# Substitutions in a minibinder against an McjB C-terminal domain protein

The target was the microcin J25-processing protein McjB C-terminal domain-containing protein from Nocardioides.

Target sequence: MSEPSAWSTTTRRLRVLEAIALLLLARGLRKWVAMRRWASLLGENGPPAAPMALEPLAGREAVVARAVASGARRTSANCLEQAVAASLMLRRRGTRAVVVIGLDPARPDAIPHAWLVGASGSVVTGADEMPGFRPVNQFGTLE

Starting minibinder: MSDAEVFREMLEALRRGDEEAFRRLQPEYRDVLLDFLDARFRFPREDLSEEEFFDFYERYVRRR

Predicted complex (target, then binder):
Amino acid sequence: MSEPSAWSTTTRRLRVLEAIALLLLARGLRKWVAMRRWASLLGENGPPAAPMALEPLAGREAVVARAVASGARRTSANCLEQAVAASLMLRRRGTRAVVVIGLDPARPDAIPHAWLVGASGSVVTGADEMPGFRPVNQFGTLE
Amino acid sequence: MSDAEVFREMLEALRRGDEEAFRRLQPEYRDVLLDFLDARFRFPREDLSEEEFFDFYERYVRRR
Repeated sequence: MSEPSAWSTTTRRLRVLEAIALLLLARGLRKWVAMRRWASLLGENGPPAAPMALEPLAGREAVVARAVASGARRTSANCLEQAVAASLMLRRRGTRAVVVIGLDPARPDAIPHAWLVGASGSVVTGADEMPGFRPVNQFGTLE
Repeated sequence: MSDAEVFREMLEALRRGDEEAFRRLQPEYRDVLLDFLDARFRFPREDLSEEEFFDFYERYVRRR
């Protein structure tokens, strides 16, 4: 049976602190900087091509997903802030991810949903509400 | 066709579920789409109807 060690607990706390910092950065960008300006930093903007798989998360993506979920509860972060923060965390760890924005087809002018698709094709953030939204744009590529 | 007309047509295609029409319009509407998404995330006017929000977007976001 493998139990968390003292360094494992410290690493987990550092990941949550990282997530909180990036969630607050994403919030500042969302509120004060036009999306066309800051979103280009996530990668090439384009039509949606990322898969909408609901596969179980594993490895680095699961670690990031958990850290961002924990930080989001502490900061009340919305779906866009979570997707952006998780994308940055994965990028800092050398893996690609795609931020996808979708619209509700019954209410296409309503509040959009944002989710993050990792290199594995799994949804790292925003999976719970994703099935009700149709993708309309993405930032970044998986290759 | 104006950017506003392309965006409105895109929304109508999405509403009726016409995926091919929606996908055909995407390359032409990208900047307008980004401005709309930005408006929705920054100014969530949930009290406005579909048409009212589009009017708000056209008057105060697209024309700033």

All structures and binding changes described here were computed predictions, not measurements.

Mutant 1. F41W changed a residue in the binder's second helix that lay against target R30, M35, L80, I101 and P112 and formed a backbone hydrogen bond with target R30. The predicted effect was neutral, so the starting sequence remained the working design. Tryptophan kept those contacts and also reached target I111, H113 and A114. This largely hydrophobic pocket apparently accepted a bigger ring without rewarding it.

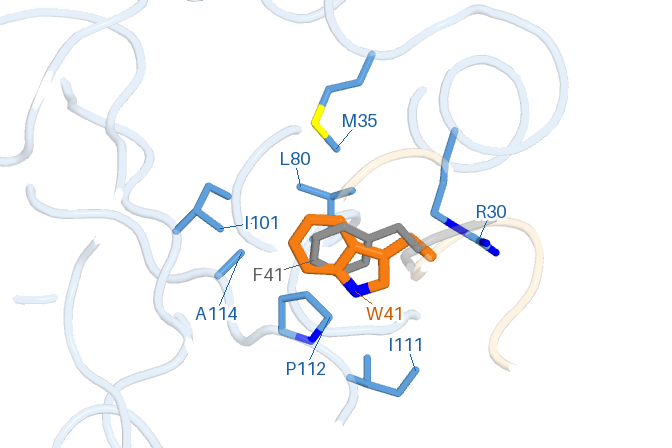
F41W with target M35, L80, I101 and P112, showing the old side chain in gray, the new one in orange and target residues in blue. Here and below, any dashes link polar atoms that lie close in one sampled model; only those that persist from model to model count as bonds in the text.

Mutant 2. R30E reversed the charge of a second-helix binder residue that rested on the target loop at N45 and G46. Again the predicted effect was negligible, and the substitution was dropped. Glutamate hydrogen-bonded to N45 and the G46 backbone, while binder E50 lost its hydrogen bond to target D109. Charge seemed to matter little beside this uncharged stretch of loop.

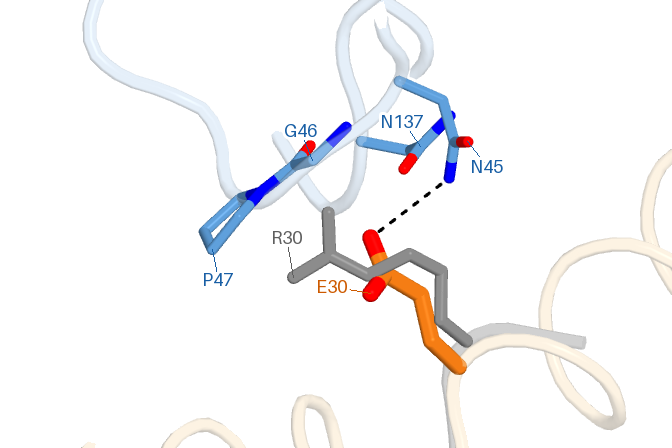
R30E beside target N45, G46, P47 and N137.

Mutant 3. R30H and F36W were made together. Binder R30 had touched target N45 and G46, and F36, in the same helix, had only grazed target P108 and D109. The predicted effect was neutral, leaving the working design as it was. Histidine hydrogen-bonded to N45 and tryptophan merely brushed P108, suggesting that both positions lay at a tolerant edge of the interface.

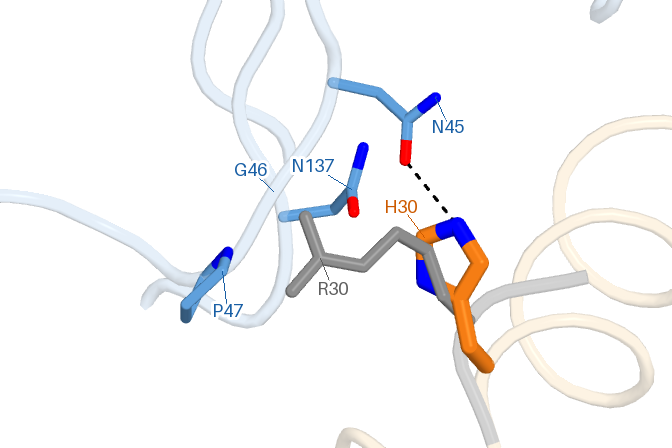
R30H beside target N45, G46, P47 and N137.

Mutant 4. R40M replaced a second-helix arginine that hydrogen-bonded to the backbone of target D109 and lay along A110, I111 and P112. The predicted effect was positive, and this became the working design. Methionine settled against target L103 and P112, and binder L37 also reached L103. A flexible nonpolar chain probably suited this patch better than a charge that was costly to shield from water. Binder E50 also lost its contacts with target D109, including a close approach of like charges.

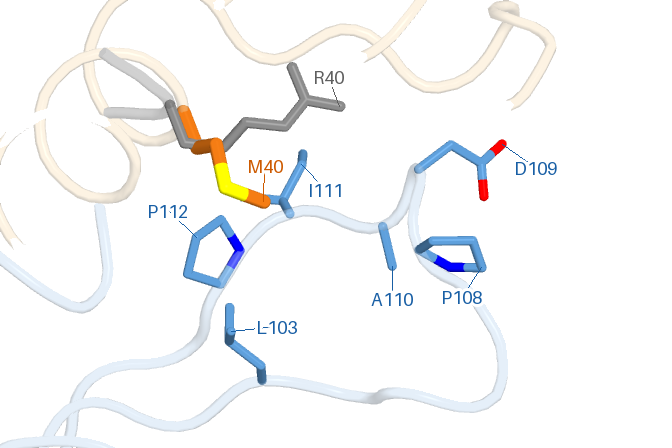
R40M with target L103 and the loop from P108 to P112.

Mutant 5. L11T put a smaller, more polar residue in the first helix, where leucine had touched target P108. With a neutral predicted effect, it was not adopted. Threonine still touched P108, so that contact apparently did not require leucine. Elsewhere, binder R45 gained a salt bridge with target D109 and binder L14 lost touch with target P105.

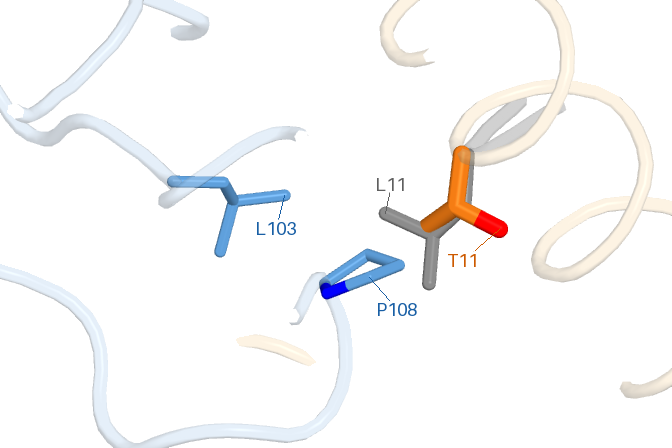
L11T near target L103 and P108.

Mutant 6. F22R was combined with E46S. In the second helix, F22 had covered target V136, while the loop residue E46 had only skimmed target D109 and I111. The pair had a negative predicted effect and was discarded. Arginine made just glancing contact with V136 and its surroundings, as serine did with target R107. Losing the aromatic cover over a hydrophobic valine was a plausible cause, although neither substitution was tested alone.

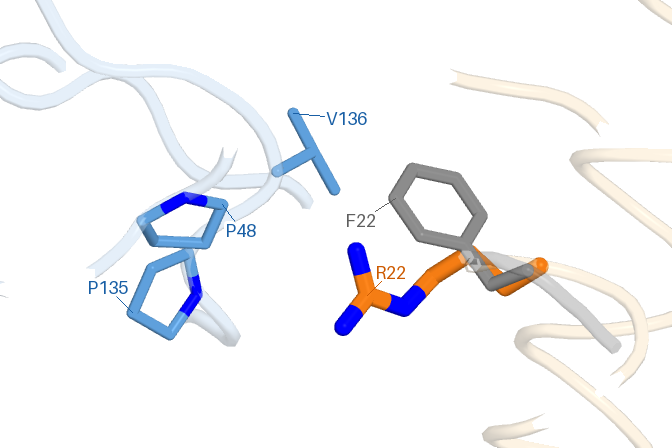
F22R near target P48, P135 and V136.

Mutant 7. L11V and P44F altered a first-helix leucine touching target P108 and a loop proline touching target I111. The predicted effect was negative, and neither was kept. Both new side chains retained those partners, so the contacts offered little explanation. Proline restricts the backbone, and removing it may have loosened the binder's loop, but valine could also have contributed.

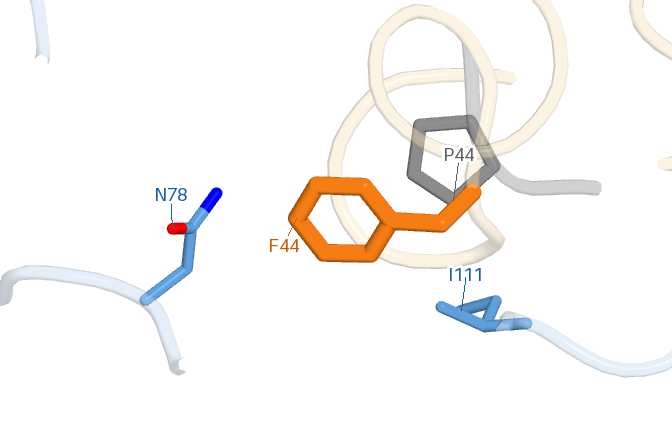
P44F near target N78 and I111.

Mutant 8. P44I changed only the loop proline that rested on target I111. Here too the predicted effect was negative, and proline stayed. Isoleucine hardly reached I111. Since both mutants lacking P44 fared worse despite hydrophobic replacements, the proline probably mattered for its shape or its restraint of the loop.

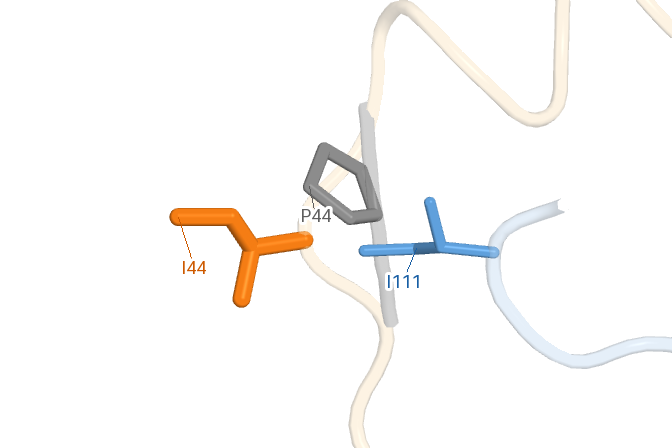
P44I beside target I111.

Mutant 9. R30A was paired with F53L. Binder R30 touched target N45, and F53, in the third helix, lay at the fringe of target P108 and D109. Their predicted effect was positive, and both joined R40M in the working design. Alanine had little contact with N45, but leucine rested against D109. Binder E50 and F54 now reached target P108, and F41 reached target I111. The third helix may have fitted more closely against this target loop, though neither substitution could be credited separately.

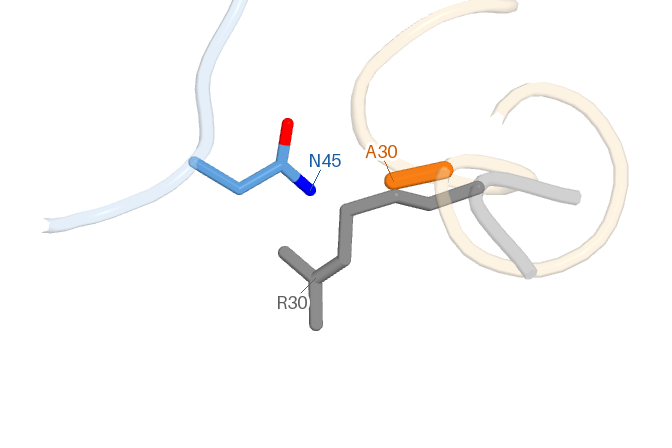
R30A beside target N45.

Mutant 10. Q26Y came with F56Y. The second-helix Q26 had touched target P47 and hydrogen-bonded to N137, whereas F56, in the third helix, had no lasting target contact. The predicted effect was negative, so the pair was set aside. Y56 stayed off the target, while Y26 kept glutamine's partners and added hydrogen bonds to target N45 and the G46 backbone. However, binder F7, L11 and D31 lost contact with target L103, P105 and R36, respectively. The bulky ring may have gained locally at the expense of the wider fit.

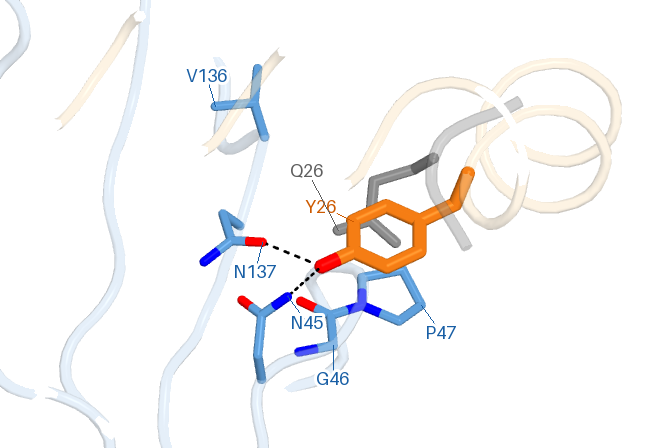
Q26Y among target N45, G46, P47 and N137.

Mutant 11. A4V and Q26Y changed a first-helix alanine with no steady target partner and the glutamine that met target P47 and N137. The predicted effect was strongly negative, and both were rejected. Valine remained off the interface and tyrosine formed the same hydrogen bonds as before. Binder F7, L14 and L37 lost contact with target L103, P105 and V136, respectively. Two setbacks sharing Q26Y cast suspicion on tyrosine, although it was never tested alone.

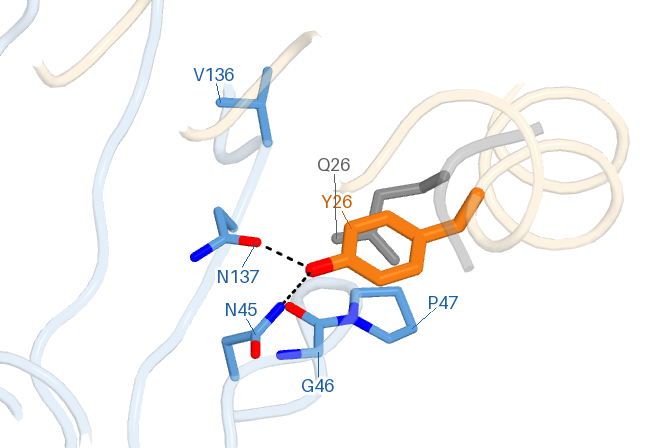
Q26Y with target N45, G46, P47, V136 and N137.

Mutant 12. F41M and E50D replaced the phenylalanine lying among target M35, L80, I101, I111 and P112 and a third-helix glutamate touching target P108. A strongly negative predicted effect ruled out the pair. Methionine retained only L80 and P112, the shorter aspartate scarcely reached P108, and binder F54 lost P108 too. An underfilled hydrophobic pocket was a likely cause, perhaps compounded by the looser contact with the target loop.

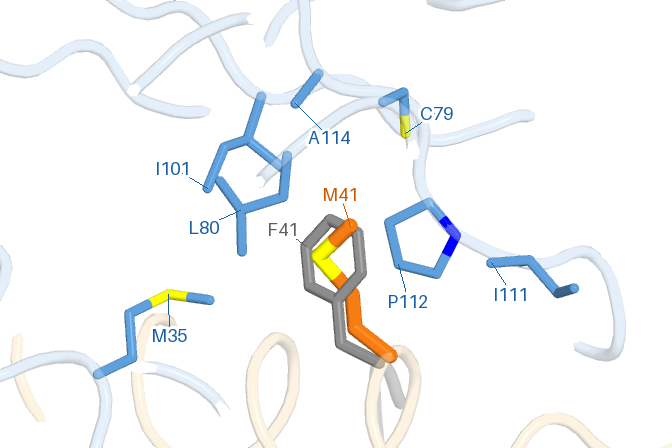
F41M among target M35, L80, I101, I111 and P112.

Mutant 13. A21R placed a long, charged side chain at a second-helix position with no regular target contact. The predicted effect was strongly negative, and alanine was retained. Arginine did not engage the target either, but binder L11 and L14 lost target P105, and Q26 lost its hydrogen bond to target N137. The cause was presumably indirect, perhaps a disturbance in how the binder's helices fitted together.

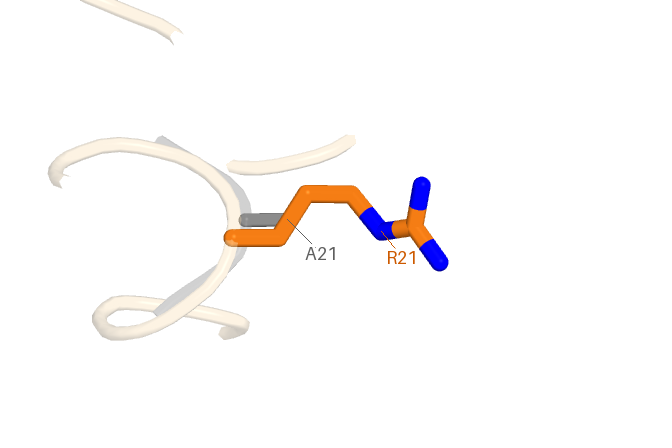
A21R, with no target residue near enough to be drawn.

Mutant 14. R64A shortened the binder's C-terminal residue, whose positive charge had sat near that of target R36. Its predicted effect was strongly negative, so arginine stayed. Alanine had no stable target contact, and binder F7, L11 and R15 lost interactions with target L103 or P105. Removing a repulsion would ordinarily help, and the local contacts did not explain this result.

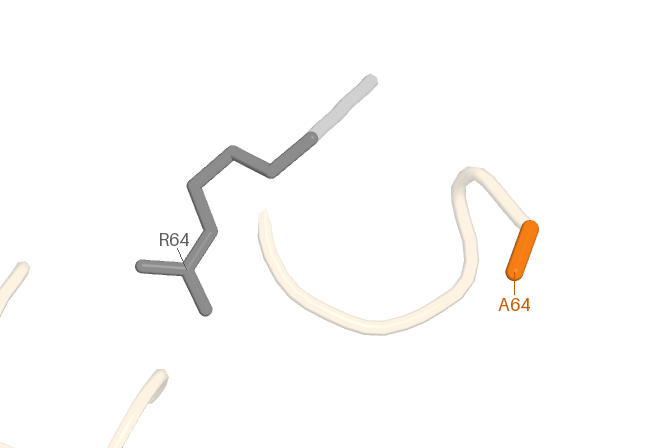
R64A, with the old binder overlaid on the new pose and no target residue near enough to be drawn.

Mutant 15. F22Y and D31G both lay in the second helix, where F22 covered target V136 and D31 formed a salt bridge with target R36. The predicted effect was positive, and both were carried into the working design. Tyrosine kept the contact with V136 and added a hydrogen bond to its backbone, while glycine gave up the salt bridge. A ring bearing a hydroxyl plausibly suited a strand offering both a nonpolar side chain and an available backbone group, but the two substitutions were not separated.

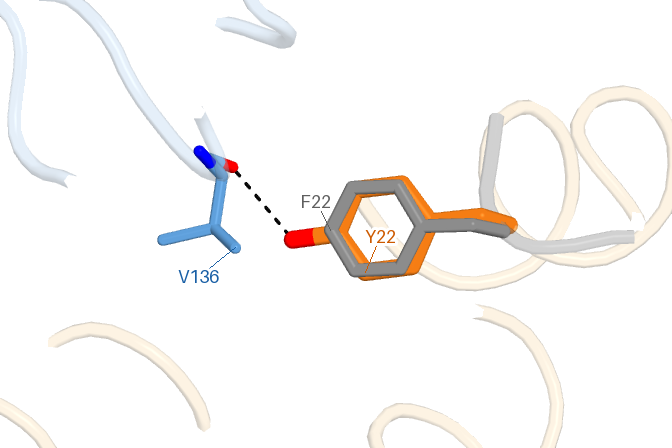
F22Y beside target V136.

Mutant 16. F41Y and R42E changed neighbors in the second helix. F41 occupied the pocket of target M35, L80, I101, I111 and P112, and R42 hydrogen-bonded to the backbone of target R30, K31 and V33. Together they had a negative predicted effect and were dropped. Tyrosine hydrogen-bonded to the P112 backbone but lost I101, and glutamate only brushed target R30. Arginine can donate hydrogen bonds to backbone carbonyls, which glutamate cannot, so that loss or the hydroxyl in the pocket could have been responsible.

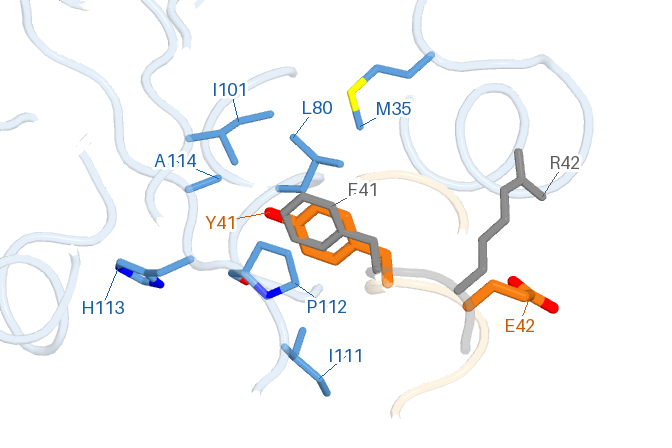
F41Y and R42E, with target M35, L80, I101, I111 and P112.

Mutant 17. R42Y and F54L removed the arginine bonded to the backbone of target R30, K31 and V33 and a third-helix ring touching target P108. The predicted effect was negative, and the working design stood. Tyrosine made only slight contact with target R30, L54 fell out of contact, and binder E46 lost a salt bridge with target R107. The missing backbone hydrogen bonds again offered a likely reason, though F54L may have shared the cost.

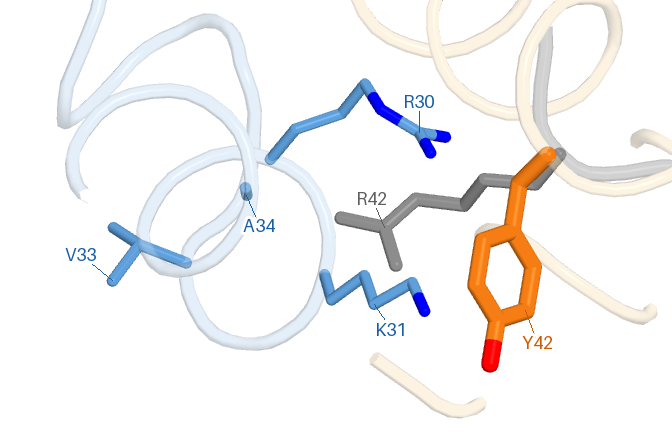
R42Y near target R30, K31, V33 and A34.

Mutant 18. F41H alone changed the ring seated among target M35, L80, I101, I111 and P112. The predicted effect was negative, so phenylalanine remained. Histidine hydrogen-bonded to the P112 backbone and touched L80 and P112, but lost M35, I101 and I111. Given that tryptophan had been tolerated earlier, the pocket seemed to favor a large hydrophobic ring over a smaller polar one.

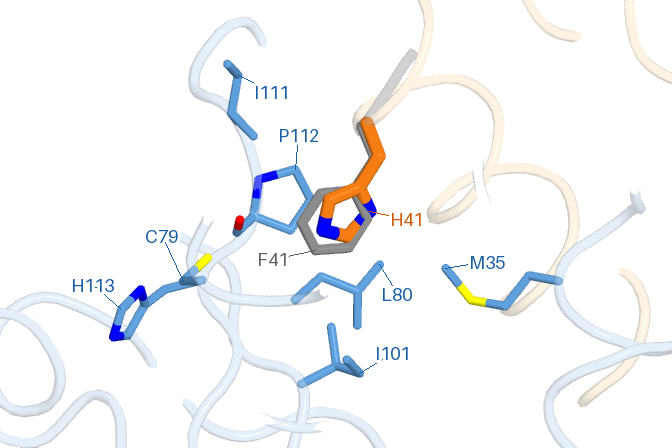
F41H among target M35, L80, I101, I111 and P112.

Mutant 19. L14E was combined with L34F. In the first helix, L14 had touched target P105 and V136 and formed a backbone hydrogen bond with R134, while L34, in the second, lay against target R36 and F139. The predicted effect was strongly negative, and the pair was discarded. The complex could not be modelled reliably, so the new contacts were unknown. A charge on a nonpolar patch or crowding by the larger ring might have been the cause.

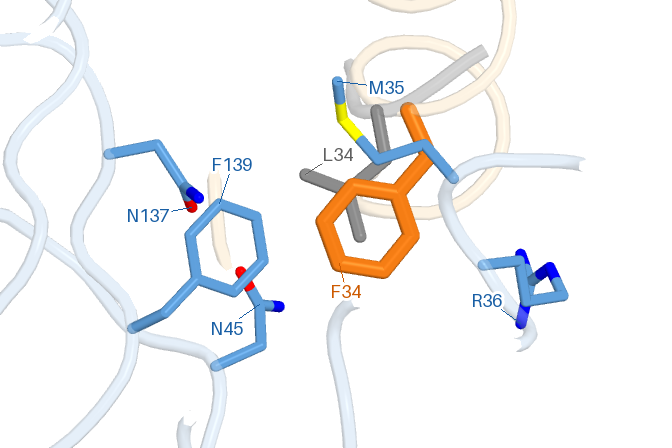
L34F near target M35, R36, N137 and F139.

The best design overall was mutant 15, carrying F22Y, R30A, D31G, R40M and F53L. Its predicted binding was far better than that of the starting design, and its interface was modelled with confidence.

Final sequence: MSDAEVFREMLEALRRGDEEAYRRLQPEYAGVLLDFLDAMFRFPREDLSEEELFDFYERYVRRR

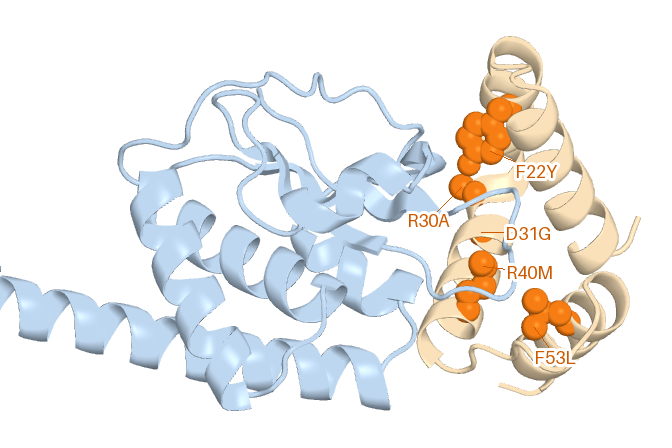
The final complex, with the target in pale blue, the binder in pale orange and side chains that differ from the start as orange spheres.

For this target, the predictions favored a hydrophobic core built on the binder's second helix. Position 41 called for phenylalanine or tryptophan in the pocket around target M35, L80, I101 and P112. It was supported by methionine at 40 against target L103 and P112, and by leucines at 34 and 37. Beside target V136, the preferred designs had an aromatic residue at 22, tyrosine in the best one, and leucine at 14. Along the target loop from P108 to I111, they had proline at 44 and a third helix presenting E50, L53 and F54.

The favored polar contacts ran from binder R42 to the backbone of target R30, K31 and V33, and from binder Q26 to target N137, though both were changed only in paired substitutions. Binder position 30 tolerated varied side chains, and the salt bridge from position 31 was dispensable alongside F22Y.

The predictions argued against a smaller or more polar residue at 41, against replacing P44 and, less certainly, against charges at 14 or 22 and tyrosine at 26. They also favored keeping A21 and R64 despite their lack of attractive target contacts. Extra hydrogen bonds did not reliably help, especially when hydrophobic contact was lost along the way.